# Shaping a minibinder against glutathione S-transferase

The target is a glutathione S-transferase from Pseudomonadota. Its site is a mostly helical surface that mixes nonpolar, polar and charged side chains, and the starting design is an 89-residue minibinder.

Target sequence: MMTLYSGSTDPYSHRCRIVLFEKDMDFEIIDVDMHNKPEEIASISPSGKMPVLVERDLVLTESNIINEYIDERFPHPQLMPPDPVMRARARLVLFNFEHDLFTHVNTLEHSLGKASDKARQEIRDSLSQLTPILTKQKYLMNDEFSMLDVAIAPLLWRLEHYGIELPKMAAPVLKYRERLFSRPAFINALTPTEKALRK

Starting binder: MSKAKKFFFKLFSNKKNKKKYLKILKKFIKFLKKKGNKENYKVAKSIYLVVKNSKSLFNTSLLYFMFDIDDDMDEFMDEYGIDIDDDDF

Predicted complex (target, then binder):
């Protein structure tokens, strides 16, 4: 039994919930109240950060590591490319998403005030630069849903919550996110609190 | 690395010569229009707008996932004698 300890509004936990619902397998999600963490969390996540995946004696942290493990364990549908060169390139994009986008997501998760306007601008610029790819392709890697789409989807869900408005020339990015949001796995992965973020 | 990849990496990462790369890209857009490749024409125009309007360039790792446009850029560069080796830019 694979168990994900998940923060109800946490964008990194959101990534892992999406992957679990994309796979046809048995899993359990335990919602963690970050303000009143159960004592058992300390033994599996000393930092207190979510998500955490537990399977028997295996305890994994870091959403992209967790998701790659799930994809290897349950390869259908396959979310990482099987070709070693393309797989390395996908990993590099995932790594750069953490530095270029999610460092700024972290800023906004701690403060939505005017002091975070720089983080908003960095996200806006970075997302706008996806436009050429999404002008032609259905998804980021190609016309098939992949781990690249998983990694960025929680940010796209939160744009309004973060106060980020994309420029008109980035309209393909807005069409793209609606394709992501329409997937049954994405719908099933949303928590009630996350549904409320986008009214 | 292909001529096309070298061009796009320079275009997305080189703030000093941005105008020069945008001029080359504009000629490529005209080439695509004449060739009749409507999809790559739209992609190339989108690249032009992103680069023109960006404060900084980022995440060149995504360039490996842009299909078909590299082949057209290689053809364009060969036909027009364009070379973008490191020493030229």
């Amino acid at each position: 039994m694979m168990t994900l300890y998940s923060g109800s509004t946490d964008p990194y936990s959101h990534r892992c919930r999406i992957v679990l619902f994309e796979k046809d397998m048995d899993f359990e999600i335990i919602d963690v109240d970050m303000h009143n963490k159960p004592e058992e969390i300390a033994s599996i996540s000393p930092s207190g950060k979510m998500p955490v995946l537990v399977e028997r004696d295996l305890v994994l942290t870091e959403s992209n590591i967790i998701n790659e493990y799930i994809d290897e364990r349950f390869p259908h549908p396959q979310l990482m490319p099987p070709d070693p060169v393309m797989r390395a390139r996908a990993r590099l994009v995932l790594f750069n998403f953490e530095h270029d986008l999610f460092t700024h997501v972290n800023t906004l998760e701690h403060s939505l005030g005017k002091a975070s306007d720089k983080a908003r601008q960095e996200i806006r610029d970075s997302l706008s630069q996806l436009t050429p790819i999404l002008t032609k392709q259905k998804y980021l890697m190609n016309d098939e849903f992949s781990m690249l789409d998983v990694a960025i989807a929680p940010l796209l869900w939160r744009l309004e919550h973060y106060g980020i408005e994309l420029p008109k020339m980035a309209a393909p990015v807005l069409k793209y996110r609606e394709r992501l949001f329409s997937r049954p796995a994405f719908i099933n992965a949303l928590t009630p609190t996350e549904k409320a973020l986008r009214k | 690395m292909s001529k096309a990849k070298k061009f796009f990496f320079k275009l997305f990462s080189n703030k000093k010569n941005k105008k020069k790369y945008l001029k080359i890209l504009k000629k490529f857009i005209k080439f695509l229009k004449k060739k009749g490749n409507k999809e790559n024409y739209k992609v190339a125009k989108s690249i032009y707008l992103v680069v023109k309007n960006s404060k900084s360039l980022f995440n060149t790792s995504l360039l490996y996932f842009m299909f078909d446009i590299d082949d057209d850029m290689d053809e364009f560069m060969d036909e027009y004698g364009i070379d973008i080796d490191d020493d030229d830019f």

All structures and binding effects here are computed, not measured. Each trial makes one or more replacements in the incumbent, the best design so far. The binder residues discussed are numbered 68 or lower, and the target residues 86 or higher.

## Binder helices 3 and 4

Problem 1: Binder K3 has no steady target contact, while S61 rests on target L92 and V93 and hydrogen-bonds to N96. What do K3→R and S61→A do?

Solution: The pair outperforms the start in silico and becomes the incumbent. R3 forms no lasting contact. A61 keeps the packing without the hydrogen bond, and binder N59 gains a bond to V93's backbone. Alanine may suit this nonpolar spot, though neither replacement is tested alone.

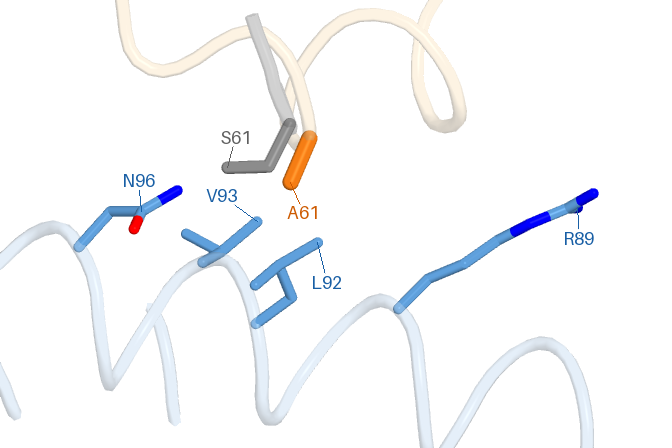
S61→A beside target R89, L92, V93 and N96, with the old side chain gray, the new one orange and target residues blue. Dashes in these pictures mark polar contacts in a single prediction; the text goes by what most predictions agree on, which may be fewer bonds.

Problem 2: Binder V43 touches target P132, T135 and K136, and I47 touches P132. How do V43→H and I47→V fare?

Solution: Predicted binding is much weaker. Both still reach P132, but H43 misses T135, and hydrogen bonds to target K136, Q129 and V93 disappear. The altered shapes may seat helix 3 poorly.

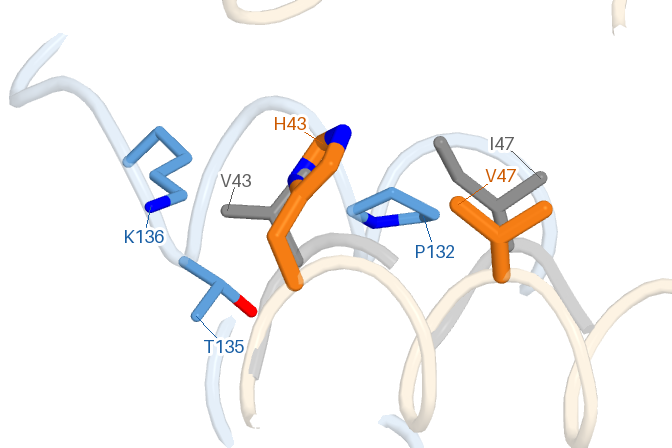
V43→H and I47→V with target P132, T135 and K136.

## The connecting loop and its neighbors

Problem 3: Binder S54 hydrogen-bonds to target Q129. What follows from S54→T?

Solution: Predicted binding is stronger, and T54 joins the incumbent. It keeps the bond and packs against D125 and Q129, while the backbones of binder K55 and S56 gain bonds to D125. Threonine retains a hydroxyl and adds a methyl group, which probably helps settle the loop.

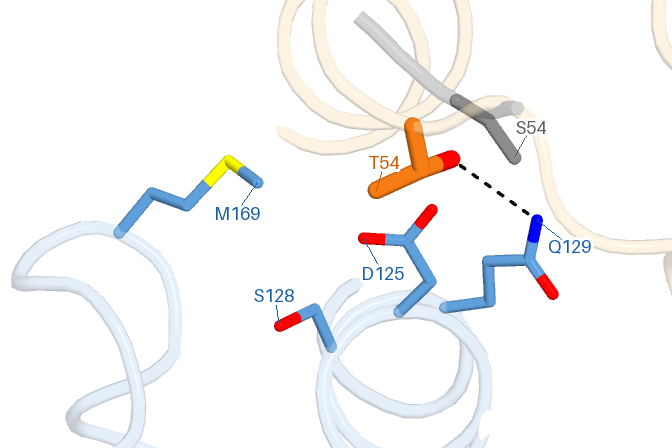
S54→T with target D125, S128, Q129 and M169.

Problem 4: Binder L57 leans on target D100. Does L57→P matter?

Solution: Predicted binding is about the same, so the incumbent stays. Proline only grazes D100, E122, S126 and Q129, suggesting that leucine's contact contributes little.

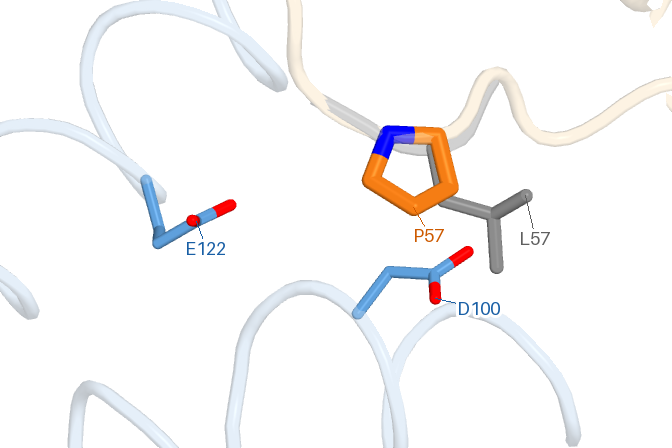
L57→P with target D100 and E122.

Problem 5: Binder S56 hydrogen-bonds to target E122 and D125, and through its backbone to D125 and Q129. What does S56→K bring?

Solution: It underperforms by a wide margin in silico. Lysine forms a salt bridge with E122 and touches D100, D125 and S126, but the bonds to D125 vanish, as do binder T54's contacts. An attractive charge apparently cannot replace serine's compact hydrogen-bond network.

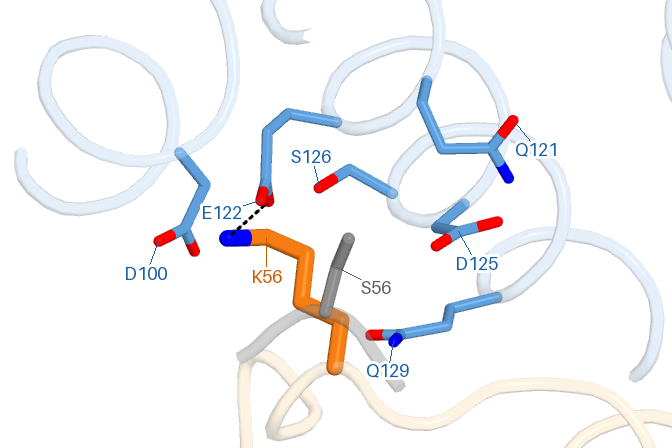
S56→K with target D100, E122, D125, S126 and Q129.

Problem 6: Binder L25 has no regular target partner, and I47 lies against target P132. What about L25→A with I47→Y?

Solution: Modelled binding is far weaker. A25 remains off the interface and Y47 still meets P132, but binder D68 loses its salt bridge to K136, and N59 its bond to V93. Tyrosine's bulk may disturb the fit, though this trial cannot separate the replacements.

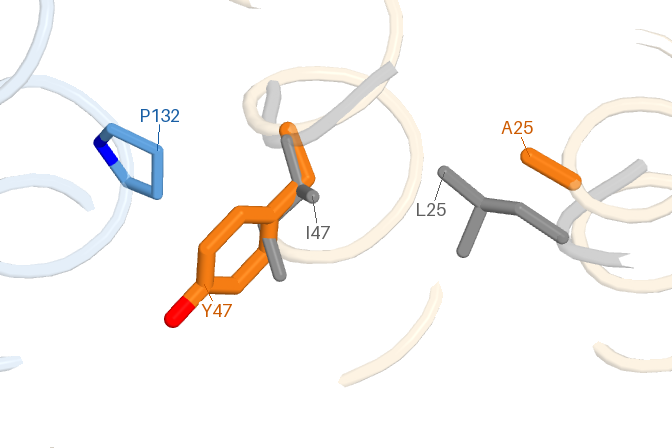
I47→Y and L25→A, with target P132.

Problem 7: Binder I47 contacts target P132, and S56 bonds to E122, D125 and Q129. How do I47→Y and S56→K behave together?

Solution: The combination heavily underperforms in silico. Y47 stays on P132, while K56 keeps only the backbone bond to Q129. Losing serine's bonds to the acidic residues is a likely contributor.

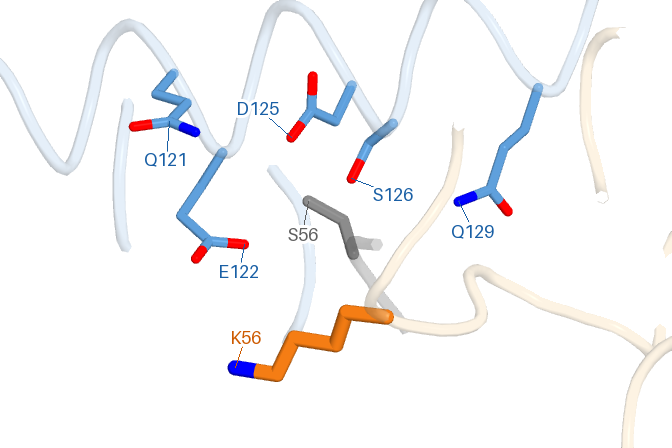
S56→K with target Q121, E122, D125, S126 and Q129.

Problem 8: Binder S46 touches target P132, and L57 touches D100. Where do S46→A and L57→P lead?

Solution: The design roughly ties in silico and is not kept. A46 preserves the P132 contact, P57 brushes its neighbors, and binder F65 loses touch with L148. The hydroxyl at 46 seems dispensable.

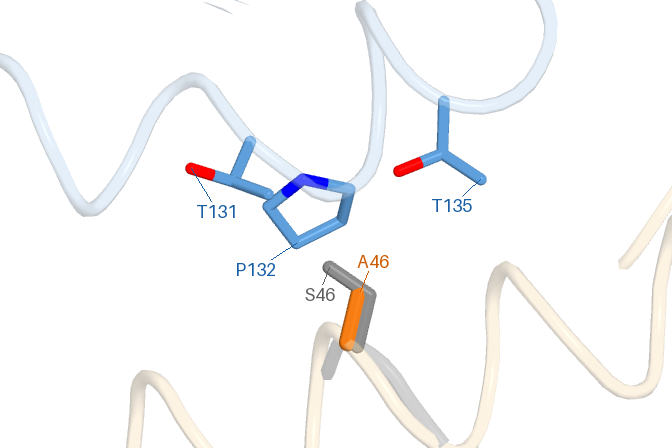
S46→A with target T131, P132 and T135.

Problem 9: Binder F58 lies against target Q129. What is the effect of F58→I?

Solution: Much weaker binding is predicted. Isoleucine still touches Q129, but binder T54 stops packing against that residue. A flat aromatic ring may cover the glutamine and support the loop better than a branched chain.

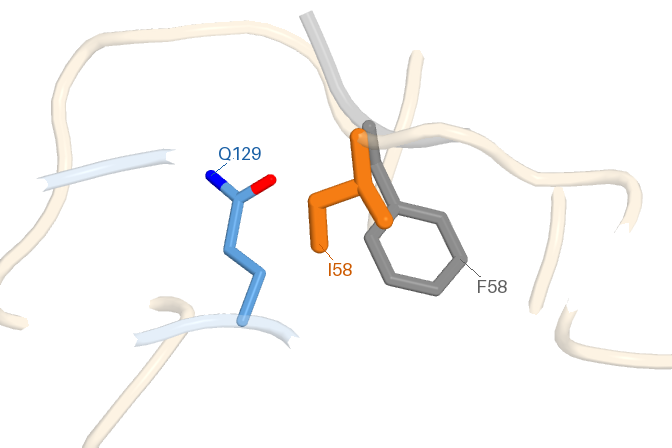
F58→I with target Q129.

## Around target R89, Q129 and P132

Problem 10: Binder Y64, in helix 4, rests on target R89. How does Y64→H compare?

Solution: It underperforms in silico. Histidine also touches R89, so the contacts do not explain the drop. Tyrosine's larger ring may offer arginine a better surface.

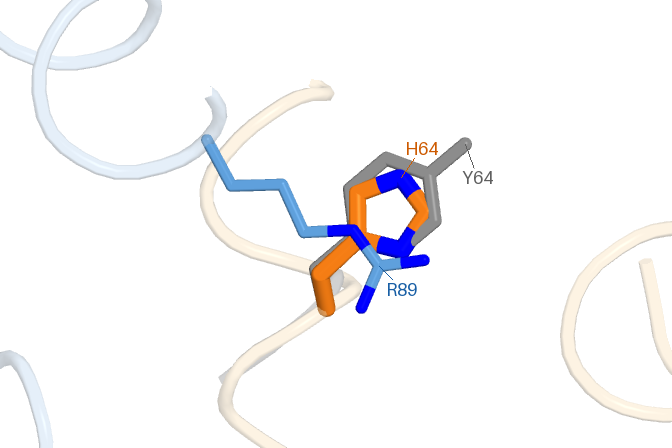
Y64→H with target R89.

Problem 11: Binder V50 contacts target Q129 and P132, and F58 also meets Q129. What comes of V50→F and F58→L?

Solution: Predicted binding weakens sharply. F50 touches S128, Q129 and M169 but leaves P132, and L58 stays on Q129. Binder L49 and N53 lose M169, perhaps displaced by the new ring, although removing the ring at 58 could also account for the result.

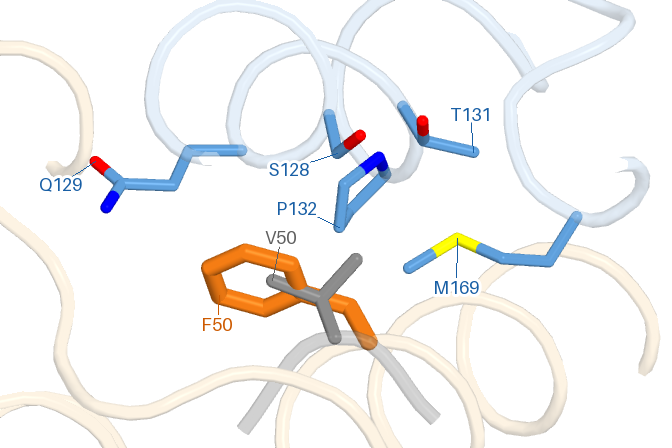
V50→F with target S128, Q129, T131, P132 and M169.

Problem 12: Binder I47 sits on target P132, and M66 on I133. What happens with I47→Y and M66→T?

Solution: Computed binding is essentially unchanged, and the incumbent remains. Each new side chain keeps its predecessor's partner, so the interface appears to accommodate this pairing.

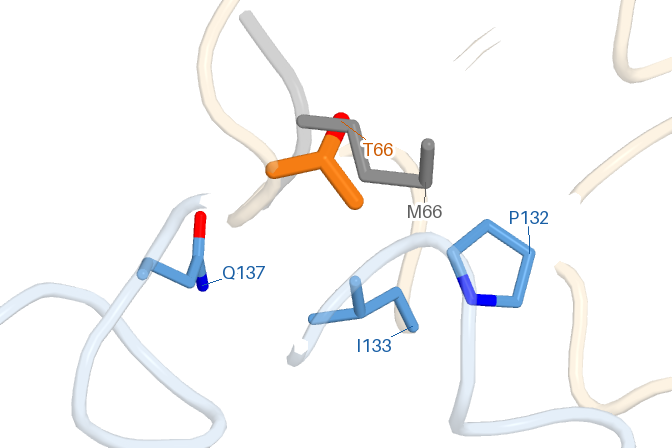
M66→T with target P132, I133 and Q137.

Problem 13: What does I47→Y do alone, at the binder's contact with target P132?

Solution: It underperforms greatly in silico. Y47 retains P132 and new backbone bonds form to target Q129 and Q137, but binder S56 loses its bonds to D125. Comparison with trial 12 suggests that M66→T offsets tyrosine's cost, possibly because the smaller threonine makes room for the ring.

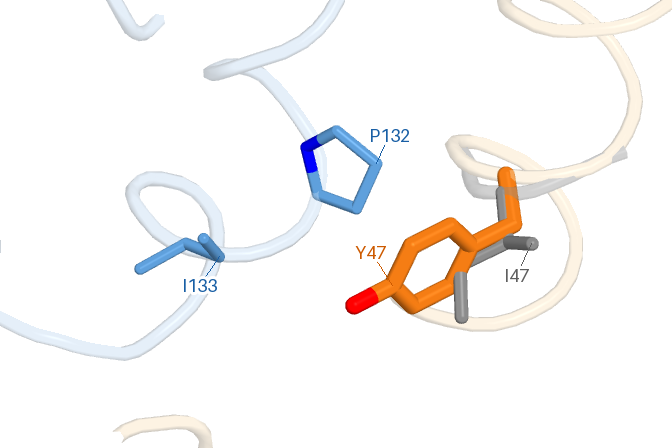
I47→Y with target P132 and I133.

Problem 14: Binder S56 bonds to target E122, D125 and Q129, while M66 touches I133. How does S56→K fare alongside M66→T?

Solution: Predicted binding is far weaker. K56 forms a salt bridge with E122, and T66 touches I133 and Q137, but the loop's hydrogen bonds to D125 are lost. Threonine at 66 does not appear to compensate for lysine at 56.

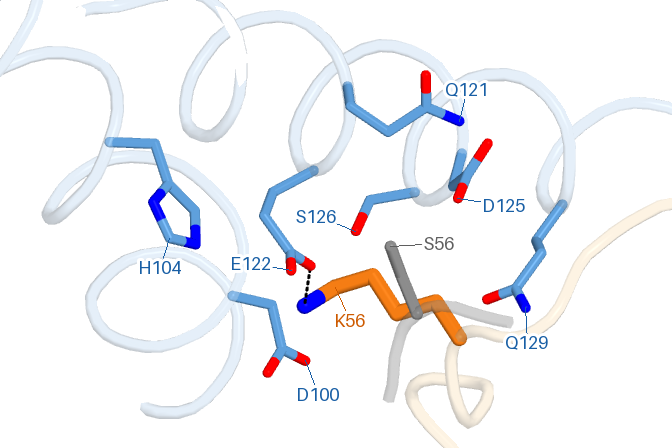
S56→K with target D100, H104, E122, D125, S126 and Q129.

Problem 15: Binder V51 makes no consistent target contact, and F58 meets target Q129. What results from V51→I with F58→I?

Solution: In silico, the pair underperforms substantially. I51 finds no steady partner and I58 keeps Q129, while binder T54 loses its hydrogen bond there. As in trial 9, the missing ring is a plausible cause.

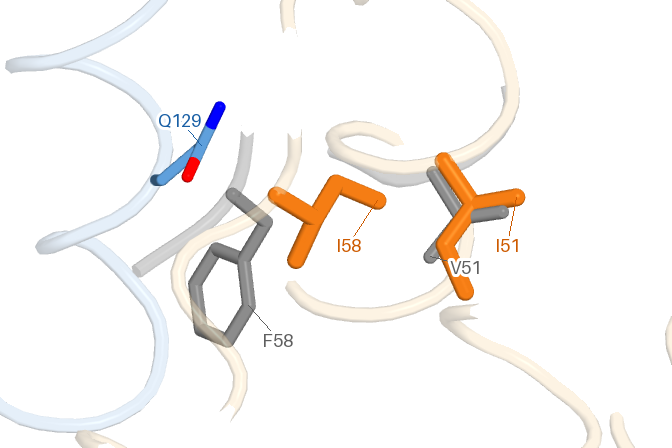
F58→I and V51→I, with target Q129.

Problem 16: Binder Y64 packs against target R89. What does Y64→P change?

Solution: Modelled binding becomes much weaker. Proline still touches R89, but binder N40 and N59 lose bonds to K136 and V93, respectively. Proline lacks both an aromatic face and a backbone NH, so it may distort helix 4 as well as cover the arginine poorly.

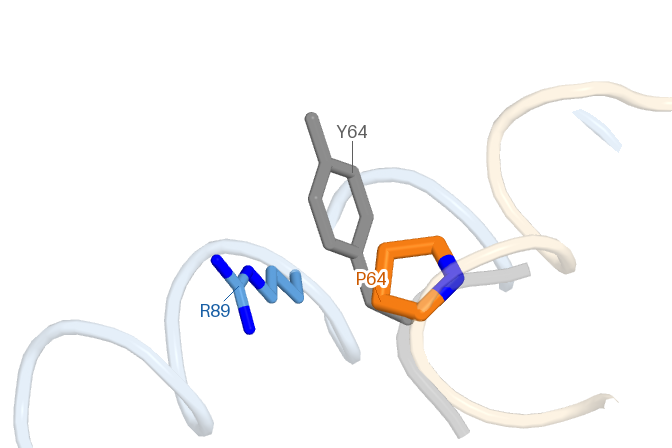
Y64→P with target R89.

Problem 17: Binder I47 meets target P132, and S56 bonds to E122, D125 and Q129. How do I47→M and S56→K compare with the incumbent?

Solution: Predicted binding is weaker. M47 keeps P132, K56 holds only a salt bridge to E122, and binder T54 lets go of Q129. The loop again seems disrupted, though the contacts do not explain why the loss is smaller than with S56→K alone.

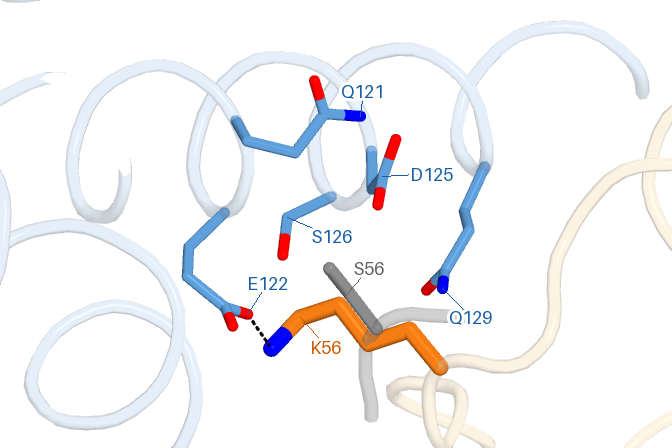
S56→K among target Q121, E122, D125, S126 and Q129.

Problem 18: Binder E39 touches target K136, and F65 nestles among M86, R89, A90, V93, M141 and L148. What follows from E39→D and F65→D?

Solution: The design underperforms severely in silico, and its pose shifts. D39 has no stable contact, and D65 merely skims R89. Putting a small, charged side chain in a largely hydrophobic pocket is probably the main cost, although neither replacement is isolated.

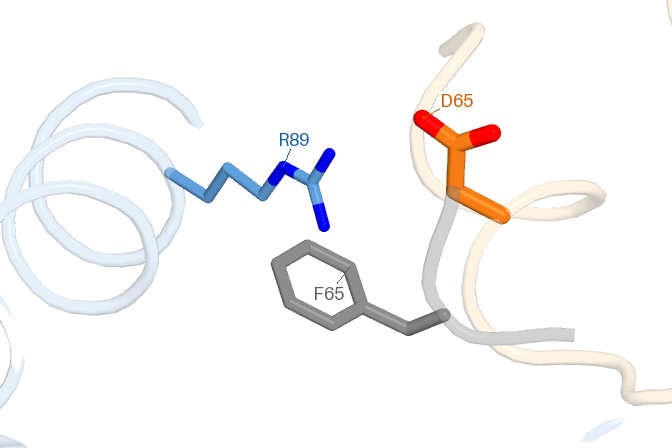
F65→D with target R89, the old binder laid onto the new pose.

## The whole interface

The best design is the incumbent from trial 3, carrying K3→R, S61→A and S54→T. Its predicted binding is much stronger than the start's, and its interface is modelled with confidence.

Final binder: MSRAKKFFFKLFSNKKNKKKYLKILKKFIKFLKKKGNKENYKVAKSIYLVVKNTKSLFNTALLYFMFDIDDDMDEFMDEYGIDIDDDDF

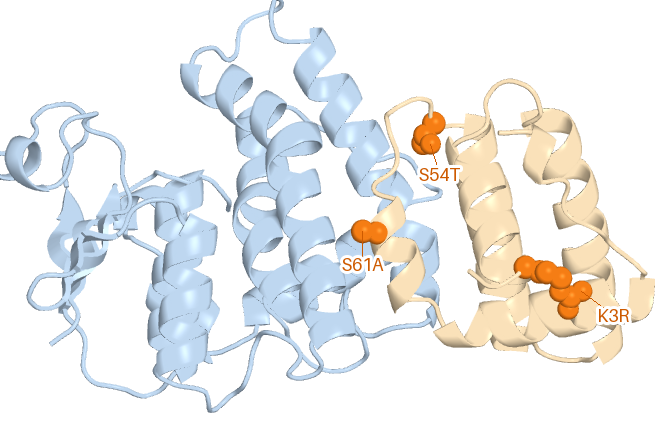
The final complex, with the target pale blue, the binder pale orange and side chains that differ from the start as orange spheres.

On binder helix 4, the predictions favor nonpolar and aromatic side chains: F65 in the target's hydrophobic pocket, A61 and L62 against V93, and Y64 against R89. Histidine and proline at 64 are disfavored, as is, probably, an acid at 65.

In the binder loop, they favor small hydroxyl-bearing residues, with T54 and S56 bonding across target E122, D125 and Q129, and an aromatic F58 beside them. Lysine at 56 and isoleucine at 58 weaken predicted binding in every combination tried, whereas position 57 tolerates proline.

Along binder helix 3, the predictions favor keeping the medium-sized hydrophobic residues V43, I47 and V50 against the target stretch from Q129 to K136. Rings at these positions are best avoided unless another replacement compensates, as M66→T appears to do for tyrosine at 47.